The target, an NAD(P)-binding domain-containing protein from Penicillium: MASLSSPLRVVLCGRTTAIGKPVAEALLPDYEVIHFIQTNEAVLAELPHLLAGRDPQAANANDVGSHDYSHPARAVIFGRGYELEDIEKFRKAAAGSAADPVAWIVGDPAKKIDMSGPPPGPGYARVAADLARTKLEEWKASGAEKDEVYMY

The starting design, an 88-residue minibinder: MTIFERLEEIMARLKEQYNRLAQKPNPTARQLQILAQLEEAYFEAYYNHMFAAQAQRAGDTEAFNAIAAEAEEHLQRADEFIEENRHQ

In silico complex, binder last:
């Protein structure tokens, strides 16, 4: 099994660059978002290539992420804007694309935030990134020897 | 209304719907997904507002116009989502 690189390359799947950009920045330096995908169609079309160590085979739709495709992505992070049923379809469609195990980090729909007062402000993206990082660290601590789905 | 005022208005509507739905005991899987989408829509509006304000303060008209265009699409999607799920 190939050892994990540092930074670990990840794909971020969200809906809008307004959230995706600060999340990608907050994941540095340990986790490098190489590509940010915004639609279900683009996930299906692009993710298998990124897991295989290829470029996405499509023009970049946004400027989020390093766009450095010299190493395969070892994890995929989904924001809350993606439904669990769709994520499972994406996992099935990408099955067999990666040479090494992949972590799937998925927003937990059961978690709620307190919105009764002022919003948490610019810290929201940092909190989301930290939650995803915690799950990635759990996967790494487990040995990173098989595909896993973690909810954050 | 300015783009800032429209974003503030949609944020208030998203927050109100979120808080009303979040108070329900034993939410269904669909209600939990709606809560997650309301949360994301709220913070999308929040960051669009913040980045547009930053671009305006910097005098960066090209960045401001790009952010405003993205915010306009978000406002439309958020308004539709609020209406589609108002009875949940």
């Amino acid at each position: 099994m190939a050892s994990l690189s540092s930074p670990l390359r990840v794909v971020l799947c969200g809906r809008t660059t307004a959230i995706g950009k600060p999340v990608a920045e907050a994941l540095l330096p340990d986790y490098e978002v190489i590509h940010f995908i915004q639609t279900n169609e683009a996930v299906l079309a692009e993710l298998p290539h990124l897991l295989a160590g290829r470029d996405p085979q499509a023009a970049n739709a946004n400027d989020v992420g390093s766009h450095d495709y010299s190493h395969p992505a070892r994890a995929v992070i989904f924001g809350r804007g993606y439904e669990l049923e769709d994520i499972e379809k994406f996992r099935k469609a990408a099955a067999g694309s990666a040479a090494d195990p992949v972590a799937w980090i998925v927003g937990d729909p059961a978690k709620k935030i307190d919105m009764s007062g002022p919003p948490p402000g610019p810290g929201y993206a940092r909190v989301a990134a930290d939650l995803a990082r915690t799950k990635l660290e759990e996967w790494k601590a487990s040995g990173a020897e098989k595909d896993e789905v973690y909810m954050y | 209304m300015t783009i800032f005022e429209r974003l503030e208005e949609i944020m208030a509507r998203l927050k109100e719907q979120y808080n009303r739905l979040a108070q329900k005991p034993n939410p269904t899987a669909r209600q939990l997904q709606i809560l997650a989408q309301l949360e994301e829509a709220y913070f999308e509006a929040y960051y669009n507002h913040m980045f547009a304000a930053q671009a305006q303060r910097a005098g960066d008209t090209e960045a401001f116009n790009a952010i405003a265009a993205e915010a306009e699409e978000h406002l439309q999607r958020a308004d539709e989502f609020i209406e589609e799920n108002r009875h949940q």

The site combines the target's helical residues A18, I19, P22 and Y124 with loops around T16, R80 and the stretch from P109 to P120. The binder lays helix 2 across it, while helix 1 meets the target near M115. All the structures and binding effects we discuss are computed, and none has been tested by experiment.

Each mutant is built on the best design so far, which we call the baseline. Against the starting baseline, the E44→L mutant loses heavily on predicted affinity. The glutamate, on helix 2, rests against target T16 and hydrogen bonds to it. With leucine, the binder finds no convincing placement, so we cannot tell whether the missing bond or the new shape is responsible.

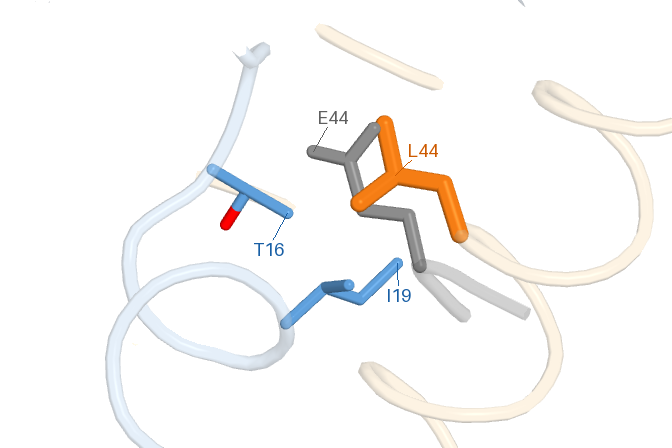
E44→L beside target T16 and I19, with the old side chain gray, the new one orange and target residues blue. Each close-up shows one of several predicted models, with close polar atoms joined by dashes; a bond that most other predictions lack is treated as absent in the text.

Consider L32→V, which is expected to leave binding about the same. On helix 2, leucine only grazes target P109 and A110, whereas valine settles against both. Helix 1 meanwhile loses two hydrogen bonds to the target backbone and gains another, perhaps offsetting that packing. We keep leucine.

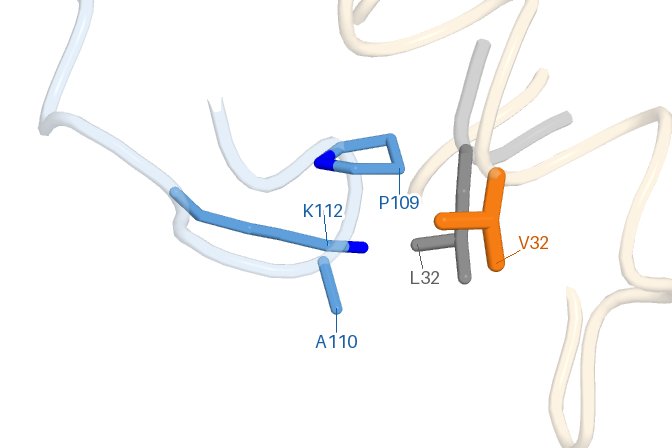
L32→V with target P109, A110 and K112.

Carrying Y18→K, the binder is predicted to be weaker than the baseline. This helix 1 tyrosine lies against target M115 and hydrogen bonds to the backbone of target I113. Lysine makes no lasting contact, suggesting that a flexible, charged chain cannot replace the ring and hydroxyl. Tyrosine stays.

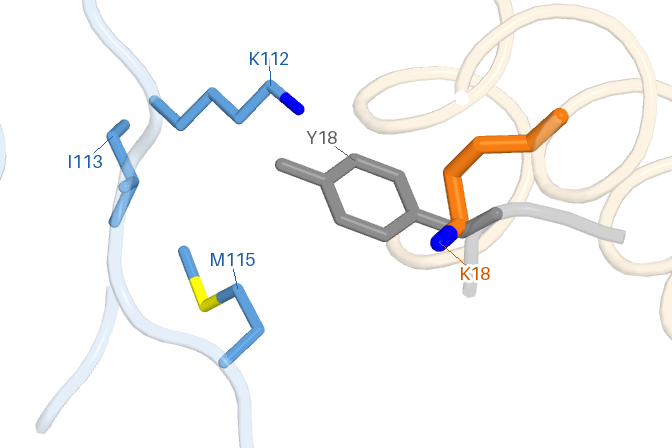
Y18→K with target K112, I113 and M115.

Next comes P27→L, whose modeled binding is stronger than the baseline's. Both residues only brush target K112 from the loop before helix 2, so the contacts don't explain the gain. Removing proline's backbone constraint is one possible reason. L27 joins the baseline.

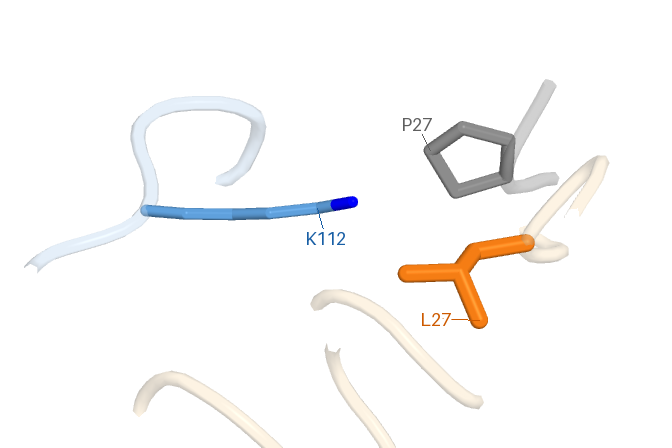
P27→L with target K112.

Here we examine F43→W, and predicted binding is diminished. From the middle of helix 2, phenylalanine touches target I113, P120 and Y124. Tryptophan keeps the last two but trades I113 for P119. The larger ring may fit this hydrophobic patch less well, and we retain phenylalanine.

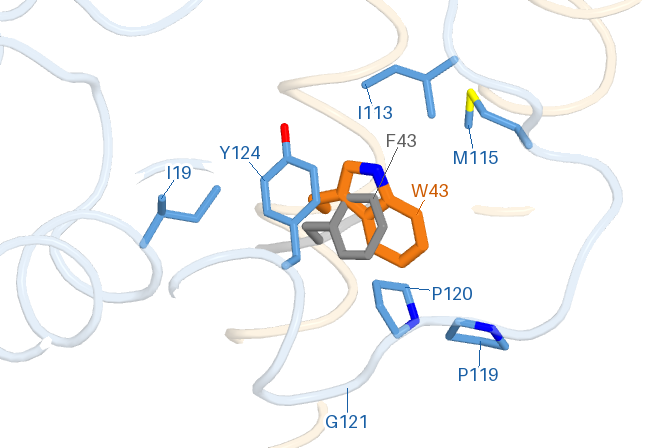
F43→W among target residues including I113, P119, P120 and Y124.

Against the baseline, the E39→Y mutant loses by a wide margin on computed affinity. This helix 2 glutamate forms a salt bridge with target R80 and a hydrogen bond with target Y124. Tyrosine touches the target's I113, M115 and Y124 but makes neither polar link. Packing apparently cannot replace a well-placed negative charge, and E39 stays.

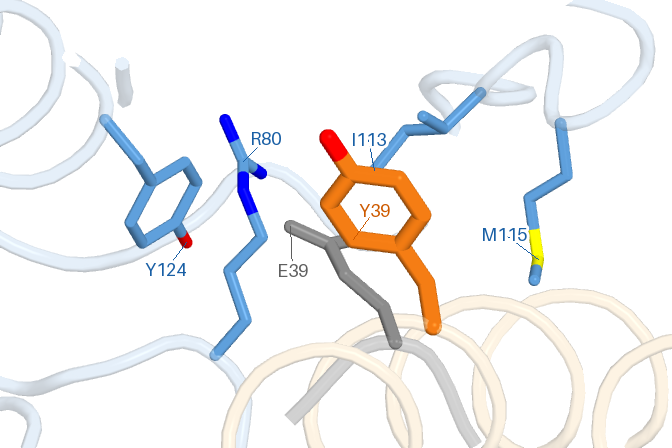
E39→Y with target R80, I113, M115 and Y124.

Consider F51→P, which is predicted to worsen binding. Phenylalanine covers target A18 and P22, while proline holds no steady contact. Proline also lacks the amide hydrogen that a helix uses, so it may disturb helix 2. We leave this swap behind.

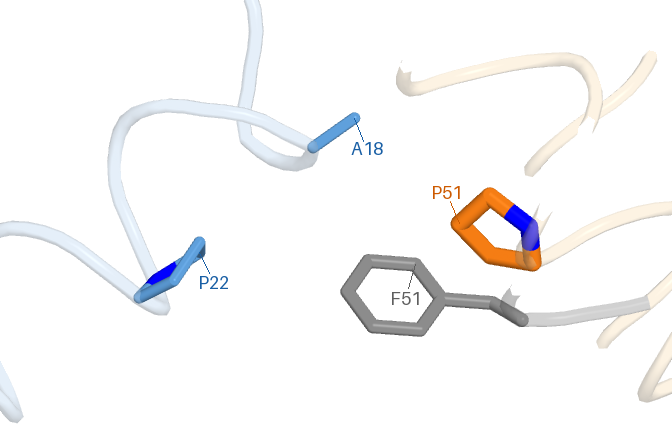
F51→P with target A18 and P22.

Carrying E44→Y, the binder is expected to be far weaker than the baseline. Tyrosine gives up the hydrogen bond to target T16, though it bonds to the backbone of target R15 and touches R15, T16 and I19. Farther along, binder Y46 and Y47 lose contact with target P122 and P22, respectively. The bulky ring may be shifting the helix, and we keep glutamate.

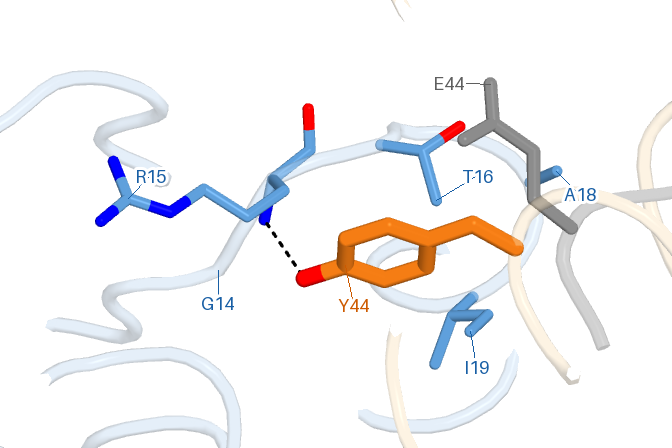
E44→Y among target residues including R15, T16 and I19.

We turn to A29→L, whose computed binding is far stronger than the baseline's. Alanine, early in helix 2, has no stable contact, but leucine reaches target P109. Binder Q33 also gains a hydrogen bond to the backbone of target L84, and binder Q37 gains one to target E83. A longer hydrophobic side chain against the proline ring plausibly anchors this end of the helix. We carry L29 forward.

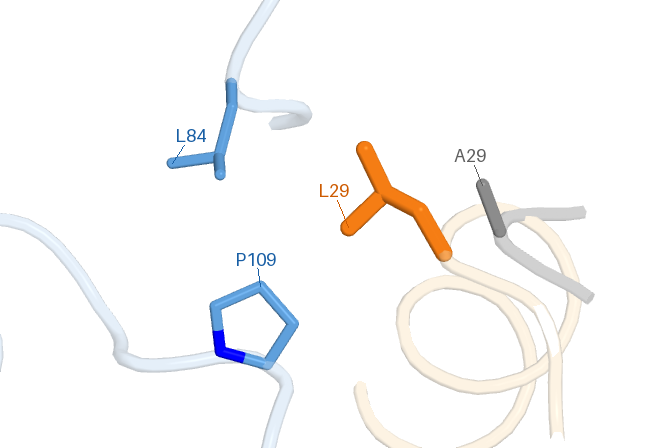
A29→L with target L84 and P109.

Here we look at Y46→V, and predicted binding is essentially unaffected. Tyrosine on helix 2 lies over target G121 and P122, while valine meets P119 instead. One nonpolar contact seems to substitute for the other. The baseline keeps tyrosine.

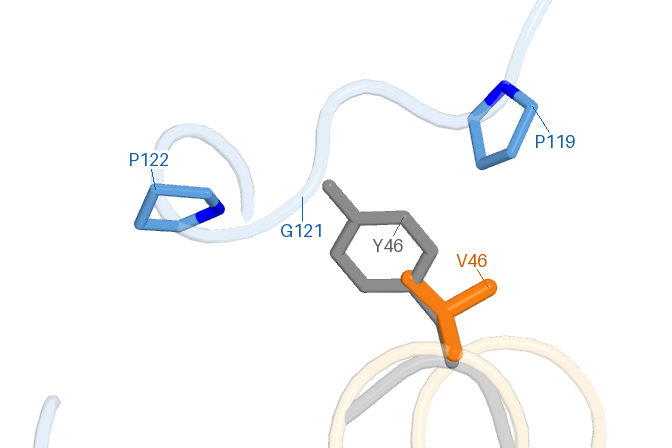
Y46→V with target P119, G121 and P122.

Against the baseline, the N19→R mutant roughly ties on modeled affinity. Asparagine on helix 1 touches target M115 and hydrogen bonds to its backbone. Arginine does neither, but binder K15 picks up a bond to that backbone, which may compensate. N19 remains.

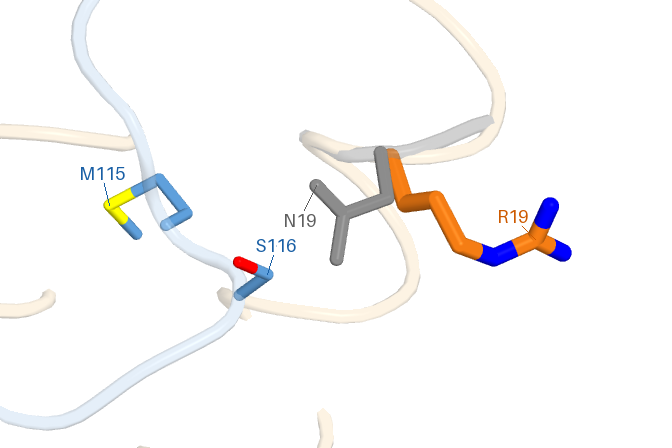
N19→R with target M115 and S116.

Consider K24→R, which is expected to leave binding largely alone. The swap preserves a positive charge in a binder loop, and neither side chain steadily engages the target. We stay with lysine.

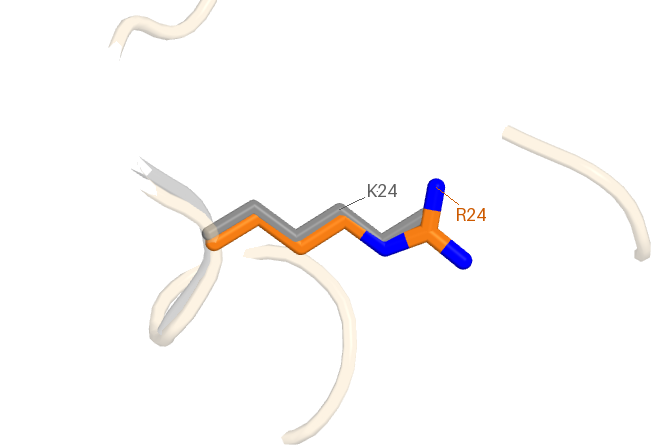
K24→R, with no target residue close enough to be drawn.

Carrying F43→L, the binder is predicted to be much weaker than the baseline. Leucine still touches target P120 and Y124, but binder N19 loses its hold on target M115, and binder E39 no longer packs against target R80. Taken with the tryptophan result, this suggests a patch suited to the size and flat face of phenylalanine, which we keep.

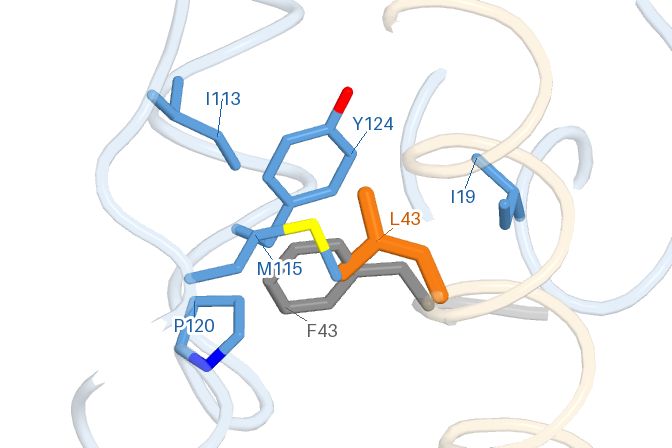
F43→L among target residues including I113, P120 and Y124.

Now take L27→V, whose modeled binding is weaker than the baseline's. Either residue only skims target K112, but with valine, binder Q33 and Q37 lose their hydrogen bonds to target L84 and E83. Valine, like proline, restricts the backbone more than leucine does, so this loop may influence how helix 2 sits. Leucine stays.

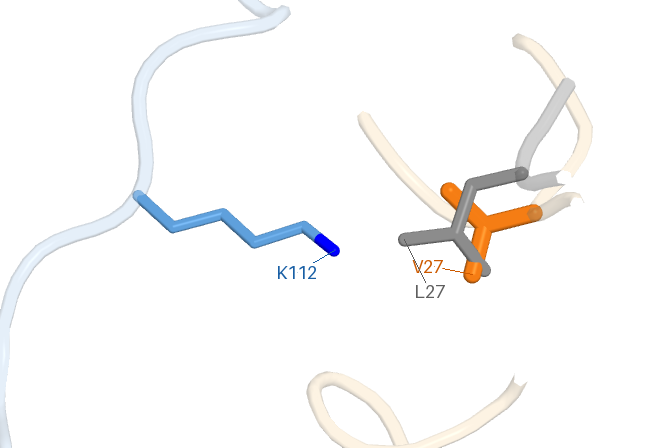
L27→V with target K112.

Here we examine N48→I, and predicted binding is enhanced. Both side chains make only glancing contact with target A18 from helix 2. Nearby, binder E44 and Y47 gain contact with target I19, and Y47 bonds to the backbone of target Y124, although E44 loses its bond to target T16. The benefit may therefore come indirectly, through the neighbors. I48 enters the baseline.

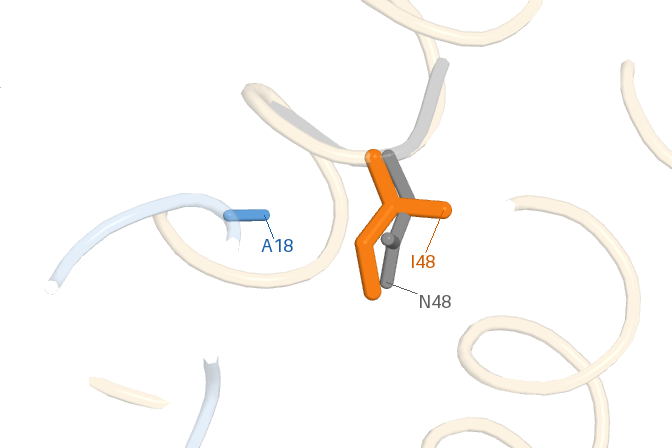
N48→I with target A18.

Against the baseline, the Y47→F mutant comes out about even on computed affinity. Removing the hydroxyl from this helix 2 residue costs hydrogen bonds to the backbone of target Y124 and A125. Yet the ring still touches both, along with target A18, I19 and P22, and adds P122. Ring packing seems to matter more than the hydroxyl. We retain tyrosine.

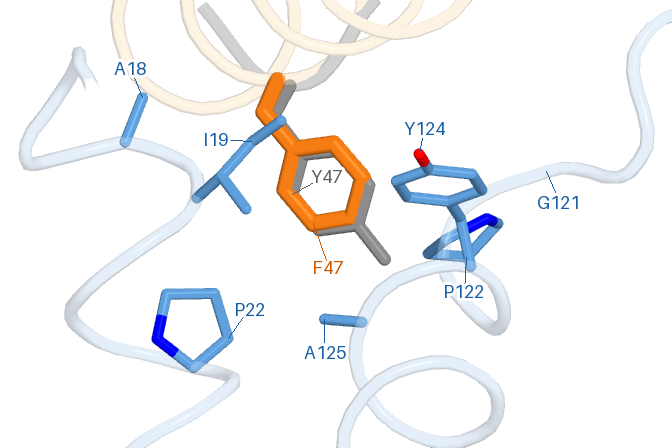
Y47→F among target residues including A18, I19, P22, P122, Y124 and A125.

Consider R77→E, which is predicted to make little difference to binding. Arginine on helix 3 scarcely reaches target R15 and T16, and glutamate makes no persistent contact. The position is probably too peripheral for the reversed charge to pair with R15. The baseline is unchanged.

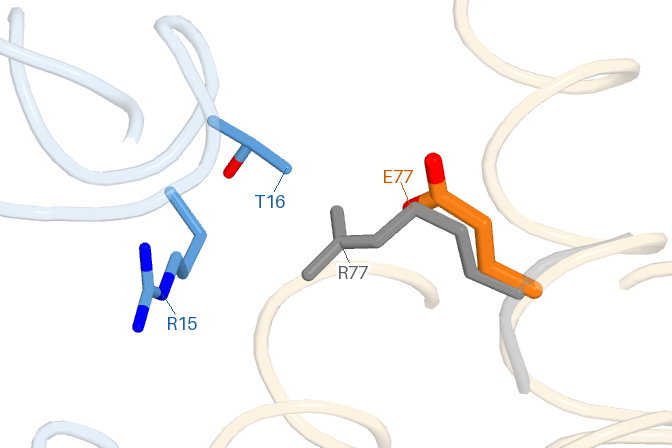
R77→E with target R15 and T16.

Carrying E44→M, the binder is expected to bind about as well as the baseline. Glutamate now touches target T16 and I19 without a hydrogen bond, and methionine touches target R15 and T16. Both are flexible and unbranched, which may explain why they fare better than leucine or tyrosine, although those swaps were made on earlier baselines. We keep glutamate.

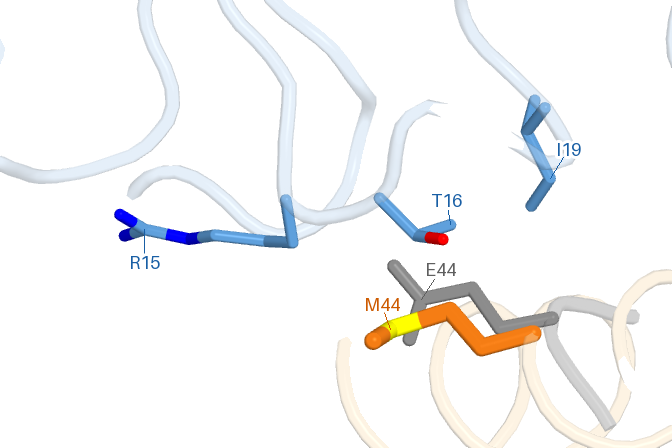
E44→M with target R15, T16 and I19.

The best design overall combines P27→L, A29→L and N48→I, and it is predicted to bind far better than the start.

Its sequence: MTIFERLEEIMARLKEQYNRLAQKPNLTLRQLQILAQLEEAYFEAYYIHMFAAQAQRAGDTEAFNAIAAEAEEHLQRADEFIEENRHQ

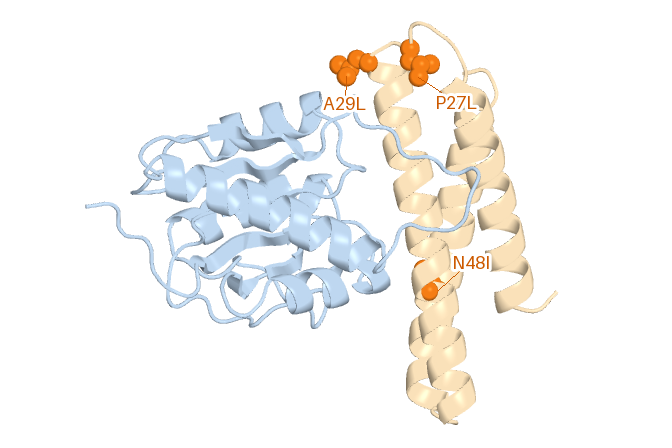
The whole final complex, with the target pale blue, the binder pale orange and the side chains that differ from the start as orange spheres.

So what does this target want? The predictions favor an interface carried by helix 2, with leucine at 29 against target P109, glutamate at 39 paired with target R80 and Y124, and phenylalanine at 43 against target I113, P120 and Y124. Farther along, they accept tyrosine or phenylalanine at 47 and favor isoleucine at 48 and phenylalanine at 51, near target A18. Tyrosine at 18 on helix 1 and leucine at 27 in the loop support that arrangement. Binder positions 19, 24, 32, 46 and 77 tolerate the swaps we have seen.

At binder position 44, the predictions favor a flexible, unbranched side chain over leucine or tyrosine. They also argue against losing the charge at 39, changing the size of the side chain at 43, or placing lysine at 18, proline or valine at 27, or proline at 51.